# Mutations in a minibinder against a Fibrobacter DUF6973 protein

The surface covered by this binder was a patch of helices and neighboring loops, with hydrophobic, polar and charged side chains lying close together. It belonged to a DUF6973 domain-containing protein from an unclassified Fibrobacter, and the sequence used may represent only one domain.

Target sequence: MGKFDSCDAVARIVFSHSYSCTSKAINFAEAIKNESPAQDDRGSWAGALRHVMWQADITSKHSAYIARKIGECHEVNYSPDTSKRFFSNLDDADSTADLLNNEIGRKNGLNRWYLTSKEQMLRALWEARTNGLFKVRQTPWGQYEVFREKMDDNTYRKHFDNVKRKLW

Starting minibinder, 76 residues: MSLIKEELPPELFDENSPVGTVLWVARDYVIFNPSPGNIRYTIRELEKILEDGEVDDPEDIKQMERVIRVMKKEIQ

Predicted structure:
């Protein structure tokens, strides 16, 4: 790669409009973490929900293209091929899960210009409930697996009520 | 129709290059947020990149200068 880092420039150009979406996604993830703490944020429900809501919000307010480029720049170990499911390290697995969840979020945000960021939070929870989101788990022999998990109804209702209470 | 849409069609930019990506993002951002203040802000950020000297490919510099010229025309 040359000297020029496009990710820094992308972030600066869209900063004033993307800041609100990012800030709200962080608050959303914190509410999830406080209600269902995980040992590691990488590959967790909080991480998955953050990416889905974040990407949906940017897509609905700006474009799927901007959302995709910002999302790709945020990943530690970006790879354009997201077909792999087994990894030797957590960061590669988490980056793959994040990119897959970003894609779900962009799909949810298309043609949804009229939805608020808070409504995108509830839609992310509904997506987790109905179709599932990508998470990371460790296999018995020390690899990391990216897999799609549906959120059970009790956990969904708990997070729905918690988000409404804390962030509405 | 804005000069940005007319003079900067998306096919101009190599999405596989770092500079092409930045120019495409700058174009898209200004189309969705066309206020003169936002356009001036975007111009300034592109100019800073050129002034920094980290972009040294003559074709990339030429493309950045083209985008800046079109954006300046839009707010004239």
């Amino acid at each position: 790669m040359g000297k020029f880092d496009s990710c820094d420039a992308v972030a600066r150009i869209v900063f004033s409009h993307s800041y609100s979406c990012t800030s709200k996604a962080i608050n959303f993830a914190e509410a999830i973490k406080n209600e269902s703490p995980a040992q590691d944020d990488r590959g967790s429900w909080a991480g998955a929900l953050r990416h889905v809501m974040w990407q949906a919000d940017i897509t609905s307010k700006h474009s799927a293209y901007i959302a995709r480029k910002i999302g790709e720049c945020h990943e530690v170990n970006y790879s354009p091929d997201t077909s792999k499911r087994f990894f030797s390290n957590l960061d590669d697995a988490d980056s793959t899960a994040d990119l897959l969840n970003n894609e779900i979020g962009r799909k949810n945000g298309l043609n949804r210009w009229y939805l608020t960021s808070k409504e995108q939070m509830l839609r992310a929870l509904w997506e987790a409930r109905t179709n599932g989101l990508f998470k990371v788990r460790q296999t018995p022999w020390g690899q990391y697996e990216v897999f799609r998990e549906k959120m059970d109804d009790n956990t969904y209702r708990k997070h729905f009520d918690n988000v409404k209470r804390k962030l509405w | 129709m804005s000069l940005i849409k007319e003079e900067l069609p998306p096919e101009l930019f190599d999405e596989n290059s770092p500079v092409g990506t930045v120019l495409w993002v700058a174009r898209d951002y200004v189309i969705f947020n066309p206020s003169p203040g936002n356009i001036r802000y975007t111009i300034r950020e592109l100019e800073k990149i050129l002034e920094d000297g980290e972009v040294d490919d003559p074709e990339d510099i030429k493309q950045m200068e083209r985008v800046i010229r079109v954006m300046k025309k839009e707010i004239q």

Nothing was tested at the bench: all structures and all changes in binding came from a model's predictions. Each new design was made from the working design, the best one so far, and compared with it. At the outset, the model could not place the binder on the target with confidence.

## Glu54Met

Glu54Met left the ranking about the same. It exchanged a negative charge in a binder loop for a flexible hydrophobic side chain, but the binder's placement remained uncertain. The starting sequence stayed as the working design.

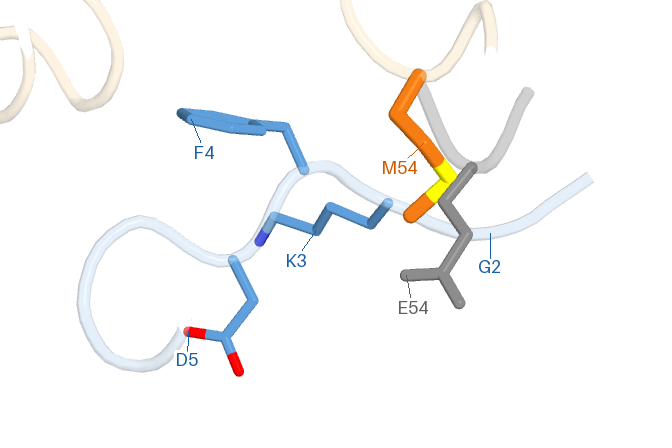
Glu54Met with target Gly2, Lys3, Phe4 and Asp5, showing the old side chain in gray, the new one in orange and target residues in blue. These views use one predicted model apiece and draw its polar contacts as dashes; a bond that most other predictions lack is treated as absent in the text.

## Asp28Asn

The Asp28Asn design ranked lower and was dropped. Asparagine kept roughly the shape of this aspartate in the binder's second helix while removing its charge. Neither version docked reliably, so contacts could not explain the decline.

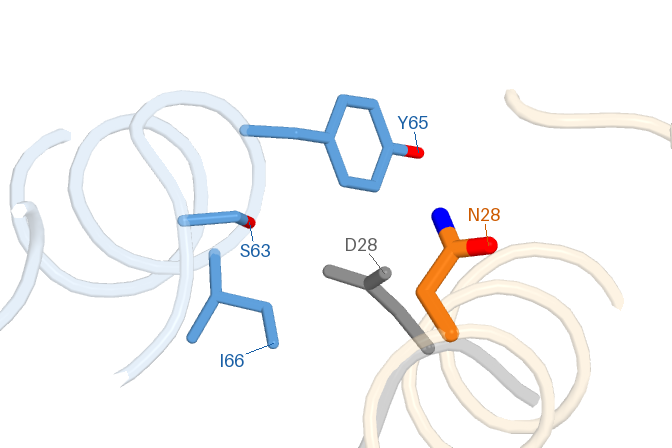
Asp28Asn with target Ser63, Tyr65 and Ile66.

## Phe32Asn

With Phe32Asn, the binder was about as likely to bind as before, by the model. Trading an aromatic ring at the end of the second helix for a small polar amide did not settle the pose, and the mutation was not kept.

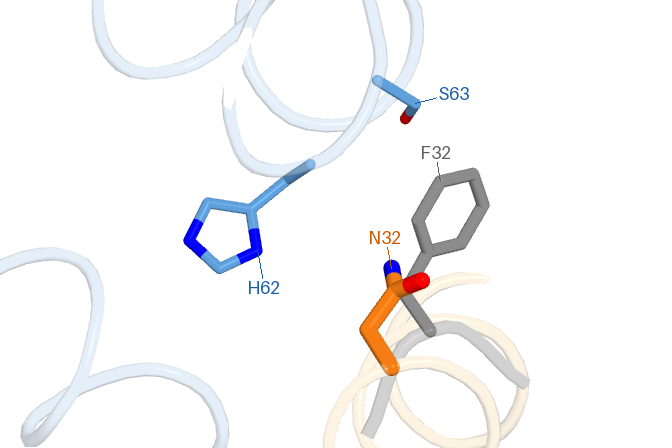
Phe32Asn with target His62 and Ser63.

## Val22Trp + Glu45Asp

Val22Trp + Glu45Asp was expected to reduce affinity. The first mutation added considerable bulk to the binder's second helix, and the second shortened an acidic side chain in its third. With no dependable pose and no separate test of either, the cause remained open. Both were discarded.

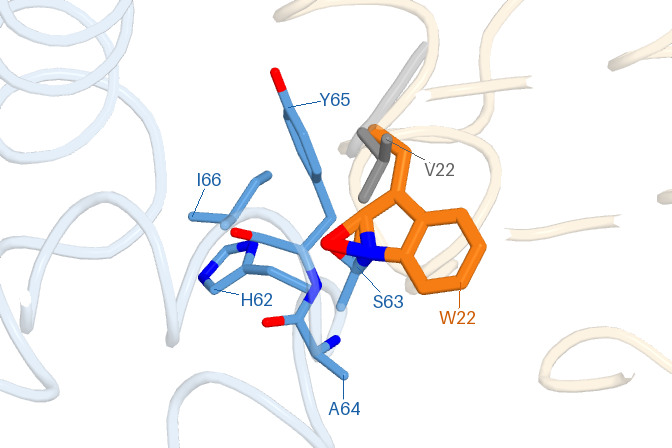
Val22Trp with target residues His62 through Ile66, the old binder laid onto the new pose.

## Phe32Arg + Glu54Trp

Phe32Arg + Glu54Trp ranked lower than the starting sequence. The pair put a long, positive side chain on the second helix and a large ring in a binder loop. Docking was still uncertain, leaving no contacts to interpret, and neither mutation was retained.

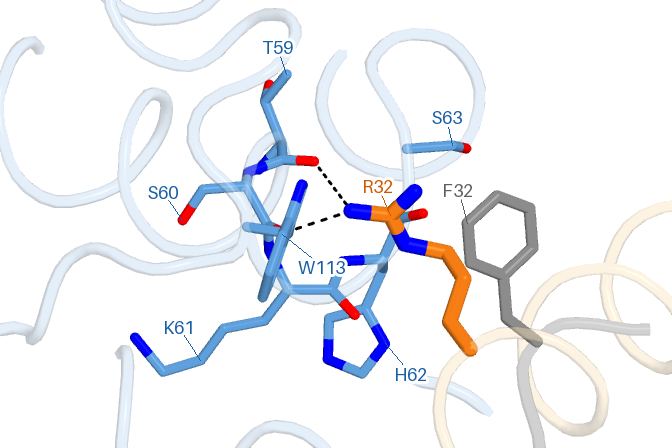
Phe32Arg with target residues Thr59 through Ser63 and Trp113.

## Phe32Ser

Phe32Ser was expected to enhance affinity, and it became the working design. The binder now took a defined position, in which Ser32 formed a hydrogen bond to target His62. A short hydroxyl side chain may have fitted beside the histidine ring where phenylalanine could not. Asparagine had brought no such gain, which suggested that size or geometry mattered as well as polarity.

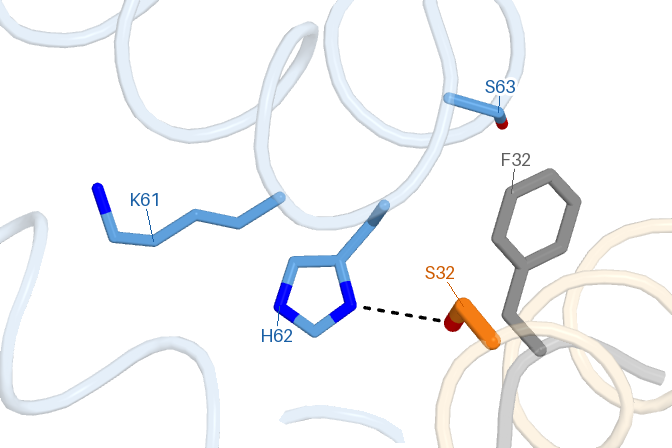
Phe32Ser with target Lys61, His62 and Ser63.

## Ala26Met

By the model, Ala26Met made the binder far less likely to bind. Ala26, in the second helix, had only grazed target Ile13, and with methionine there the model could no longer place the binder reliably. A light contact need not mean spare room: the longer side chain may have crowded the interface or the binder's own helices. Alanine stayed.

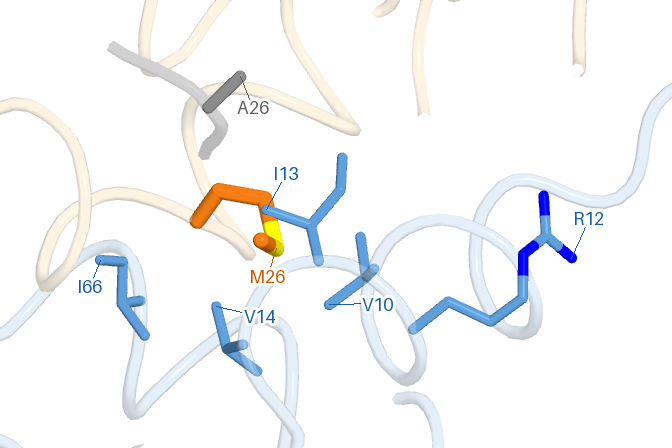
Ala26Met laid onto the earlier design's pose, with target Val10, Arg12, Ile13, Val14 and Ile66.

## Thr21Val + Thr42Val

Thr21Val + Thr42Val ranked higher, and both mutations were carried forward. Each replaced a hydroxyl with a methyl group while preserving the branched shape. In the second helix, Val21 lay against target Lys69 as threonine had. In the third, Val42 brushed target Ile13, where threonine had made no consistent contact. Binder Asp28 also came to rest against target Ser63, while binder Asp56 left target Met1.

Valine plausibly suited both the isoleucine and the hydrocarbon stem of the lysine, but the gain could not be assigned to either mutation alone.

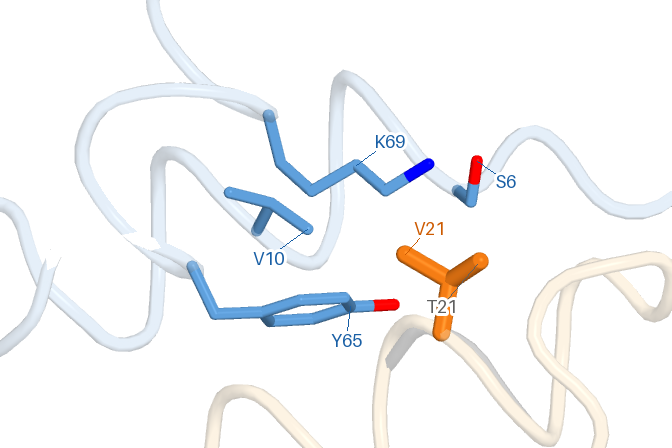
Thr21Val with target Ser6, Val10, Tyr65 and Lys69.

## Val55Tyr

Val55Tyr was expected to reduce affinity sharply. From a binder loop, Val55 had packed against target Phe4, but the tyrosine design had no reliable pose. Although aromatic rings often pair well, this spot may have had room only for something compact. The working design kept valine.

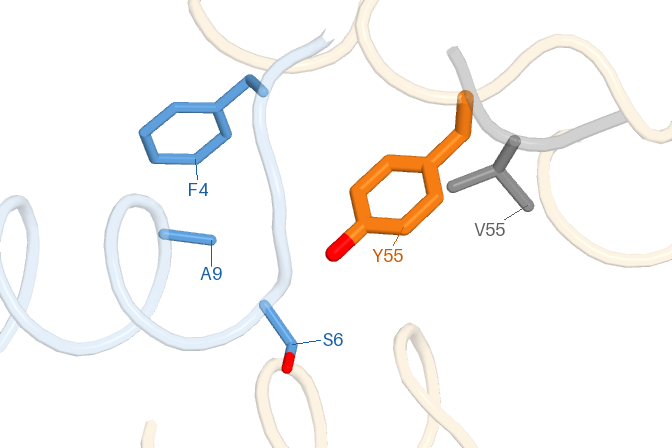
Val55Tyr with target Phe4, Ser6 and Ala9.

## Ala26Met

Ala26Met, now made alongside Val21 and Val42, again ranked far lower and was rejected. As before, alanine's faint contact with target Ile13 gave way to an uncertain placement of the whole binder. The repeat supported the inference that space here was tight.

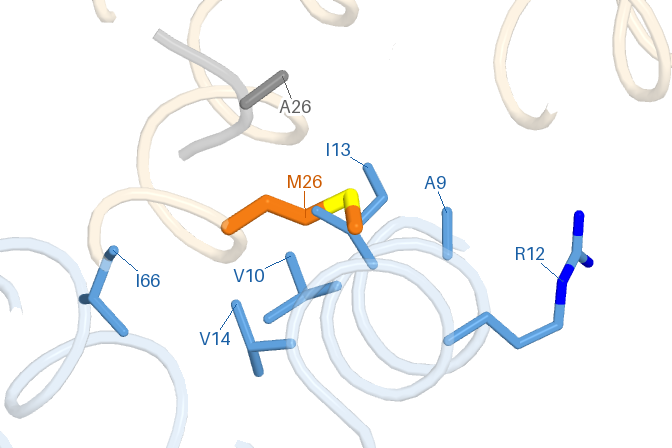
Ala26Met laid onto the earlier design's pose, with target Ala9, Val10, Arg12, Ile13, Val14 and Ile66.

## Asn33Gln

The Asn33Gln design was more likely to bind, by the model, and took over as the working design. Asn33, in the loop after the binder's second helix, had hydrogen bonded to target His62. Glutamine instead bonded to target His17 and packed against both histidines. Its extra methylene apparently let the same amide group reach farther while staying in touch with His62.

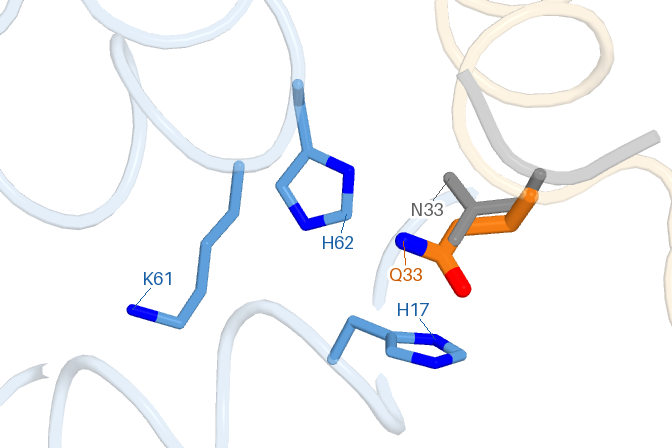
Asn33Gln with target His17, Lys61 and His62.

## Glu45Pro

A large reduction in affinity was expected from Glu45Pro, which was not kept. Glu45, in the third helix, had formed a salt bridge with target Arg12, whereas proline packed on target Ile13. Binder Tyr41 lost its hydrogen bond to the Arg12 backbone and its packing on Ile13, and binder Gln33 lost its bond to target His17.

New contacts did not compensate: binder Val42 pressed closer to Ile13, Ile49 met Arg12, and Glu54 took over the salt bridge. Proline lacks the backbone NH that a helix relies on, so distortion may have mattered as much as the missing charge.

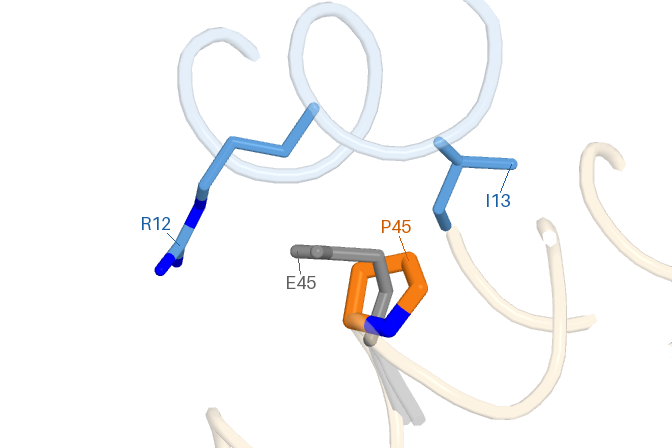
Glu45Pro with target Arg12 and Ile13.

## Ala26Leu + Ile49Met

Ala26Leu + Ile49Met ranked far lower, and both were discarded. Binder Ala26 had skimmed target Ile13, and Ile49 in the third helix had packed on target Phe4. After the mutations, no trustworthy pose remained. Crowding at position 26 would match the methionine results, though the change at position 49 could also have contributed.

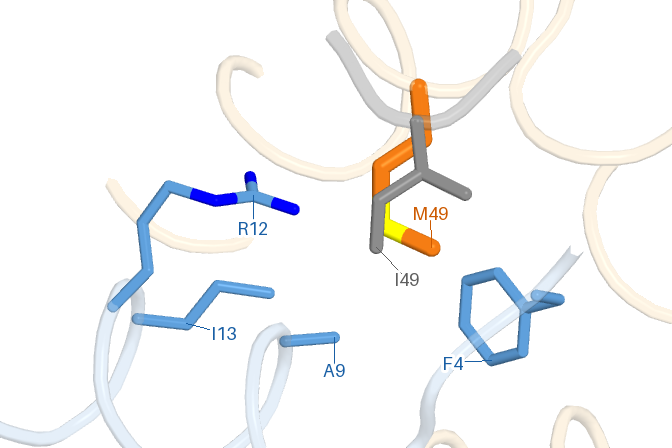
Ile49Met with target Phe4, Ala9, Arg12 and Ile13.

## Trp24Gly

Trp24Gly was expected to leave affinity about unchanged. The tryptophan in the second helix had rested on target Tyr65, which glycine scarcely reached. Meanwhile, binder Gln33 moved its hydrogen bond from target His17 to the backbone of target Lys61. The large ring seemed to offer little net benefit, but removing it brought no gain, so the working design stood.

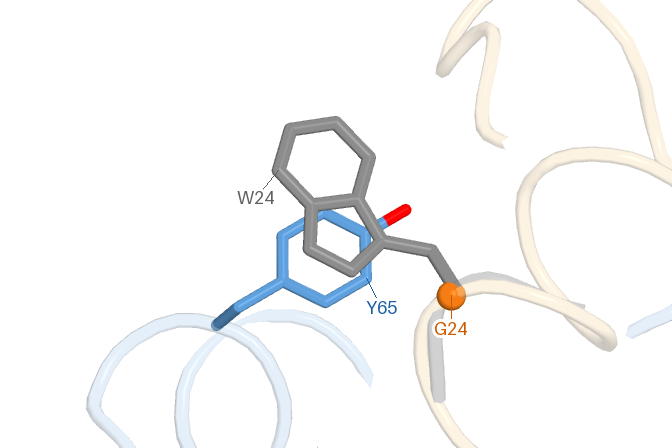
Trp24Gly with target Tyr65.

## Trp24His

Trp24His ranked higher and entered the working design. Histidine preserved the packing on target Tyr65 with a smaller, more polar ring. Binder Glu15 gained a hydrogen bond to that tyrosine and gave up a salt bridge with target Arg68, while binder Gln33 lost contact with target His17. Taken with the glycine result, this suggested that a modest ring could support Tyr65 while leaving its hydroxyl accessible.

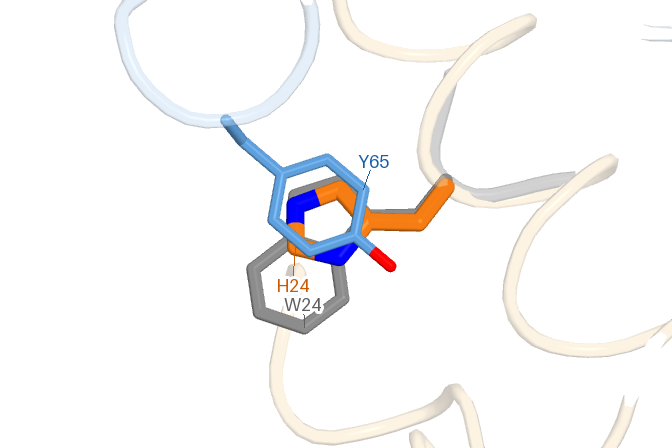
Trp24His with target Tyr65.

## Pro18Phe

The model judged the Pro18Phe design much less likely to bind, so proline stayed. Pro18, at the start of the second helix, had packed on target Phe4. Phenylalanine touched both Phe4 and target Ser6, and binder Gln33 regained packing on target His17. These added contacts did not explain the decline. Proline often suits the first turn of a helix, and its rigidity may have been what was lost.

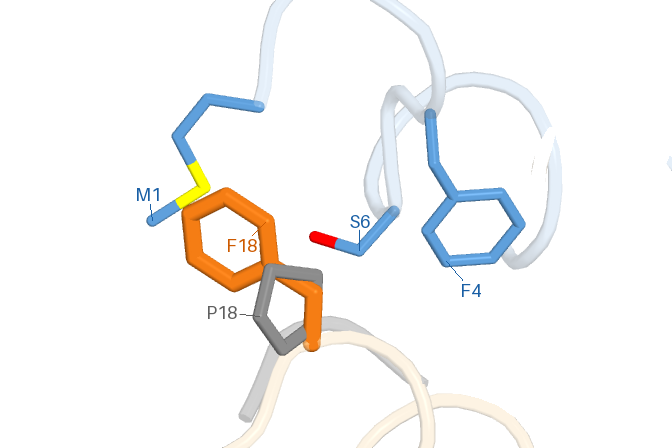
Pro18Phe with target Met1, Phe4 and Ser6.

## Tyr29Phe

Tyr29Phe ranked about level with the working design and was not adopted. In the second helix, Tyr29 had packed against target Val14 and His62. Phenylalanine kept those partners and added target Ile13 and His17, and binder Gln33 also touched His17. The hydroxyl thus appeared dispensable, with the ring probably doing the useful work.

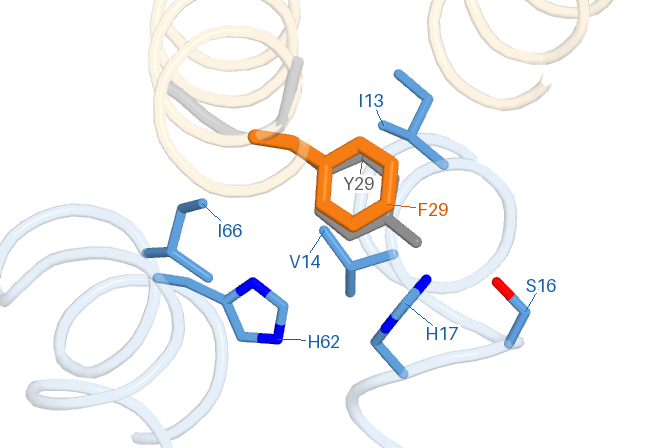
Tyr29Phe with target Ile13, Val14, Ser16, His17, His62 and Ile66.

## His24Gln + Val42Tyr

His24Gln + Val42Tyr was expected to reduce affinity greatly, and neither mutation was kept. Gln24 still packed on target Tyr65. Tyr42 packed on target Ile13 and hydrogen bonded to its backbone, where valine had made only slight contact.

Elsewhere, binder Glu15 left Tyr65 for its former salt bridge with target Arg68, binder Val25 lost target Val10, and binder Pro18 and Val21 picked up target Ser6. The bulky tyrosine may have shifted the binder, or losing the histidine may have weakened the arrangement around Tyr65. This design could not separate the two.

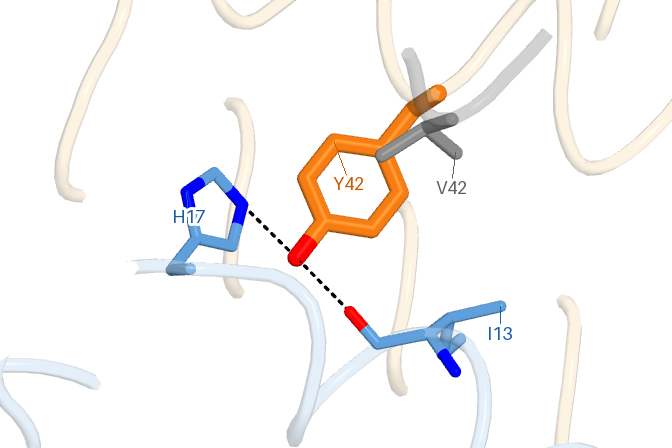
Val42Tyr with target Ile13 and His17.

## The resulting design

The best design carried Thr21Val + Trp24His + Phe32Ser + Asn33Gln + Thr42Val. It ranked far higher than the starting sequence, and the model was confident of its interface.

Final sequence: MSLIKEELPPELFDENSPVGVVLHVARDYVISQPSPGNIRYVIRELEKILEDGEVDDPEDIKQMERVIRVMKKEIQ

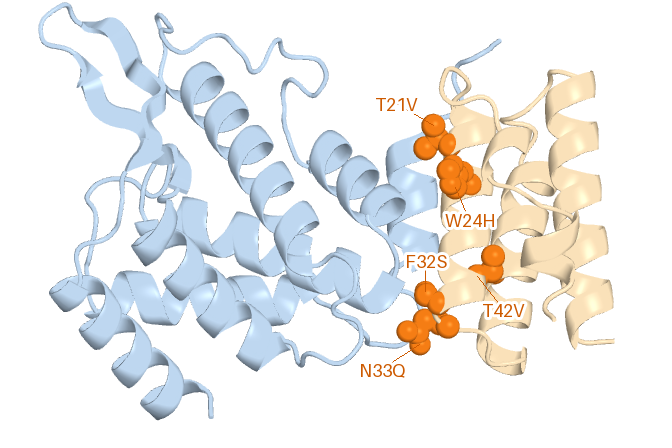
The whole final complex, with the target in pale blue, the binder in pale orange and side chains that differ from the start as orange spheres.

## What this target wants from a binder

The predictions favored compact hydrophobic side chains along the binder's second helix and around target Phe4. Binder Pro18, Val19, Val22, Ile49 and Val55 gathered on that ring, with Val22 also meeting target Ser6 and Ala9. Binder Val25 lay against target Val10, Tyr65, Ile66 and Lys69, and Val21 also covered Lys69. An aromatic ring at binder position 29, either tyrosine or phenylalanine, suited target Val14 and His62.

Around this core, the model preferred well-fitted polar groups: serine at binder position 32 and glutamine at 33 against target His62, and histidine at 24 beside target Tyr65, with Glu15 bonding to the tyrosine. Binder Asp28 hydrogen bonded to target Ser63, and Asn38 to target His17. From the third helix, Tyr41 bonded to the backbone of target Arg12 and packed on Ile13 and Ser16, while Glu45 paired with the arginine's charge. Several of these positions were never varied, so their roles rested on the modelled structure alone.

The predictions argued against enlarging Ala26, placing large aromatic rings at positions 18 or 55, and putting proline at 45. Tyrosine at 42 was also suspect, though it was never tried alone. Extra contacts were no guarantee of a higher rank, and the favored mutations mostly shrank a side chain or changed its size very little.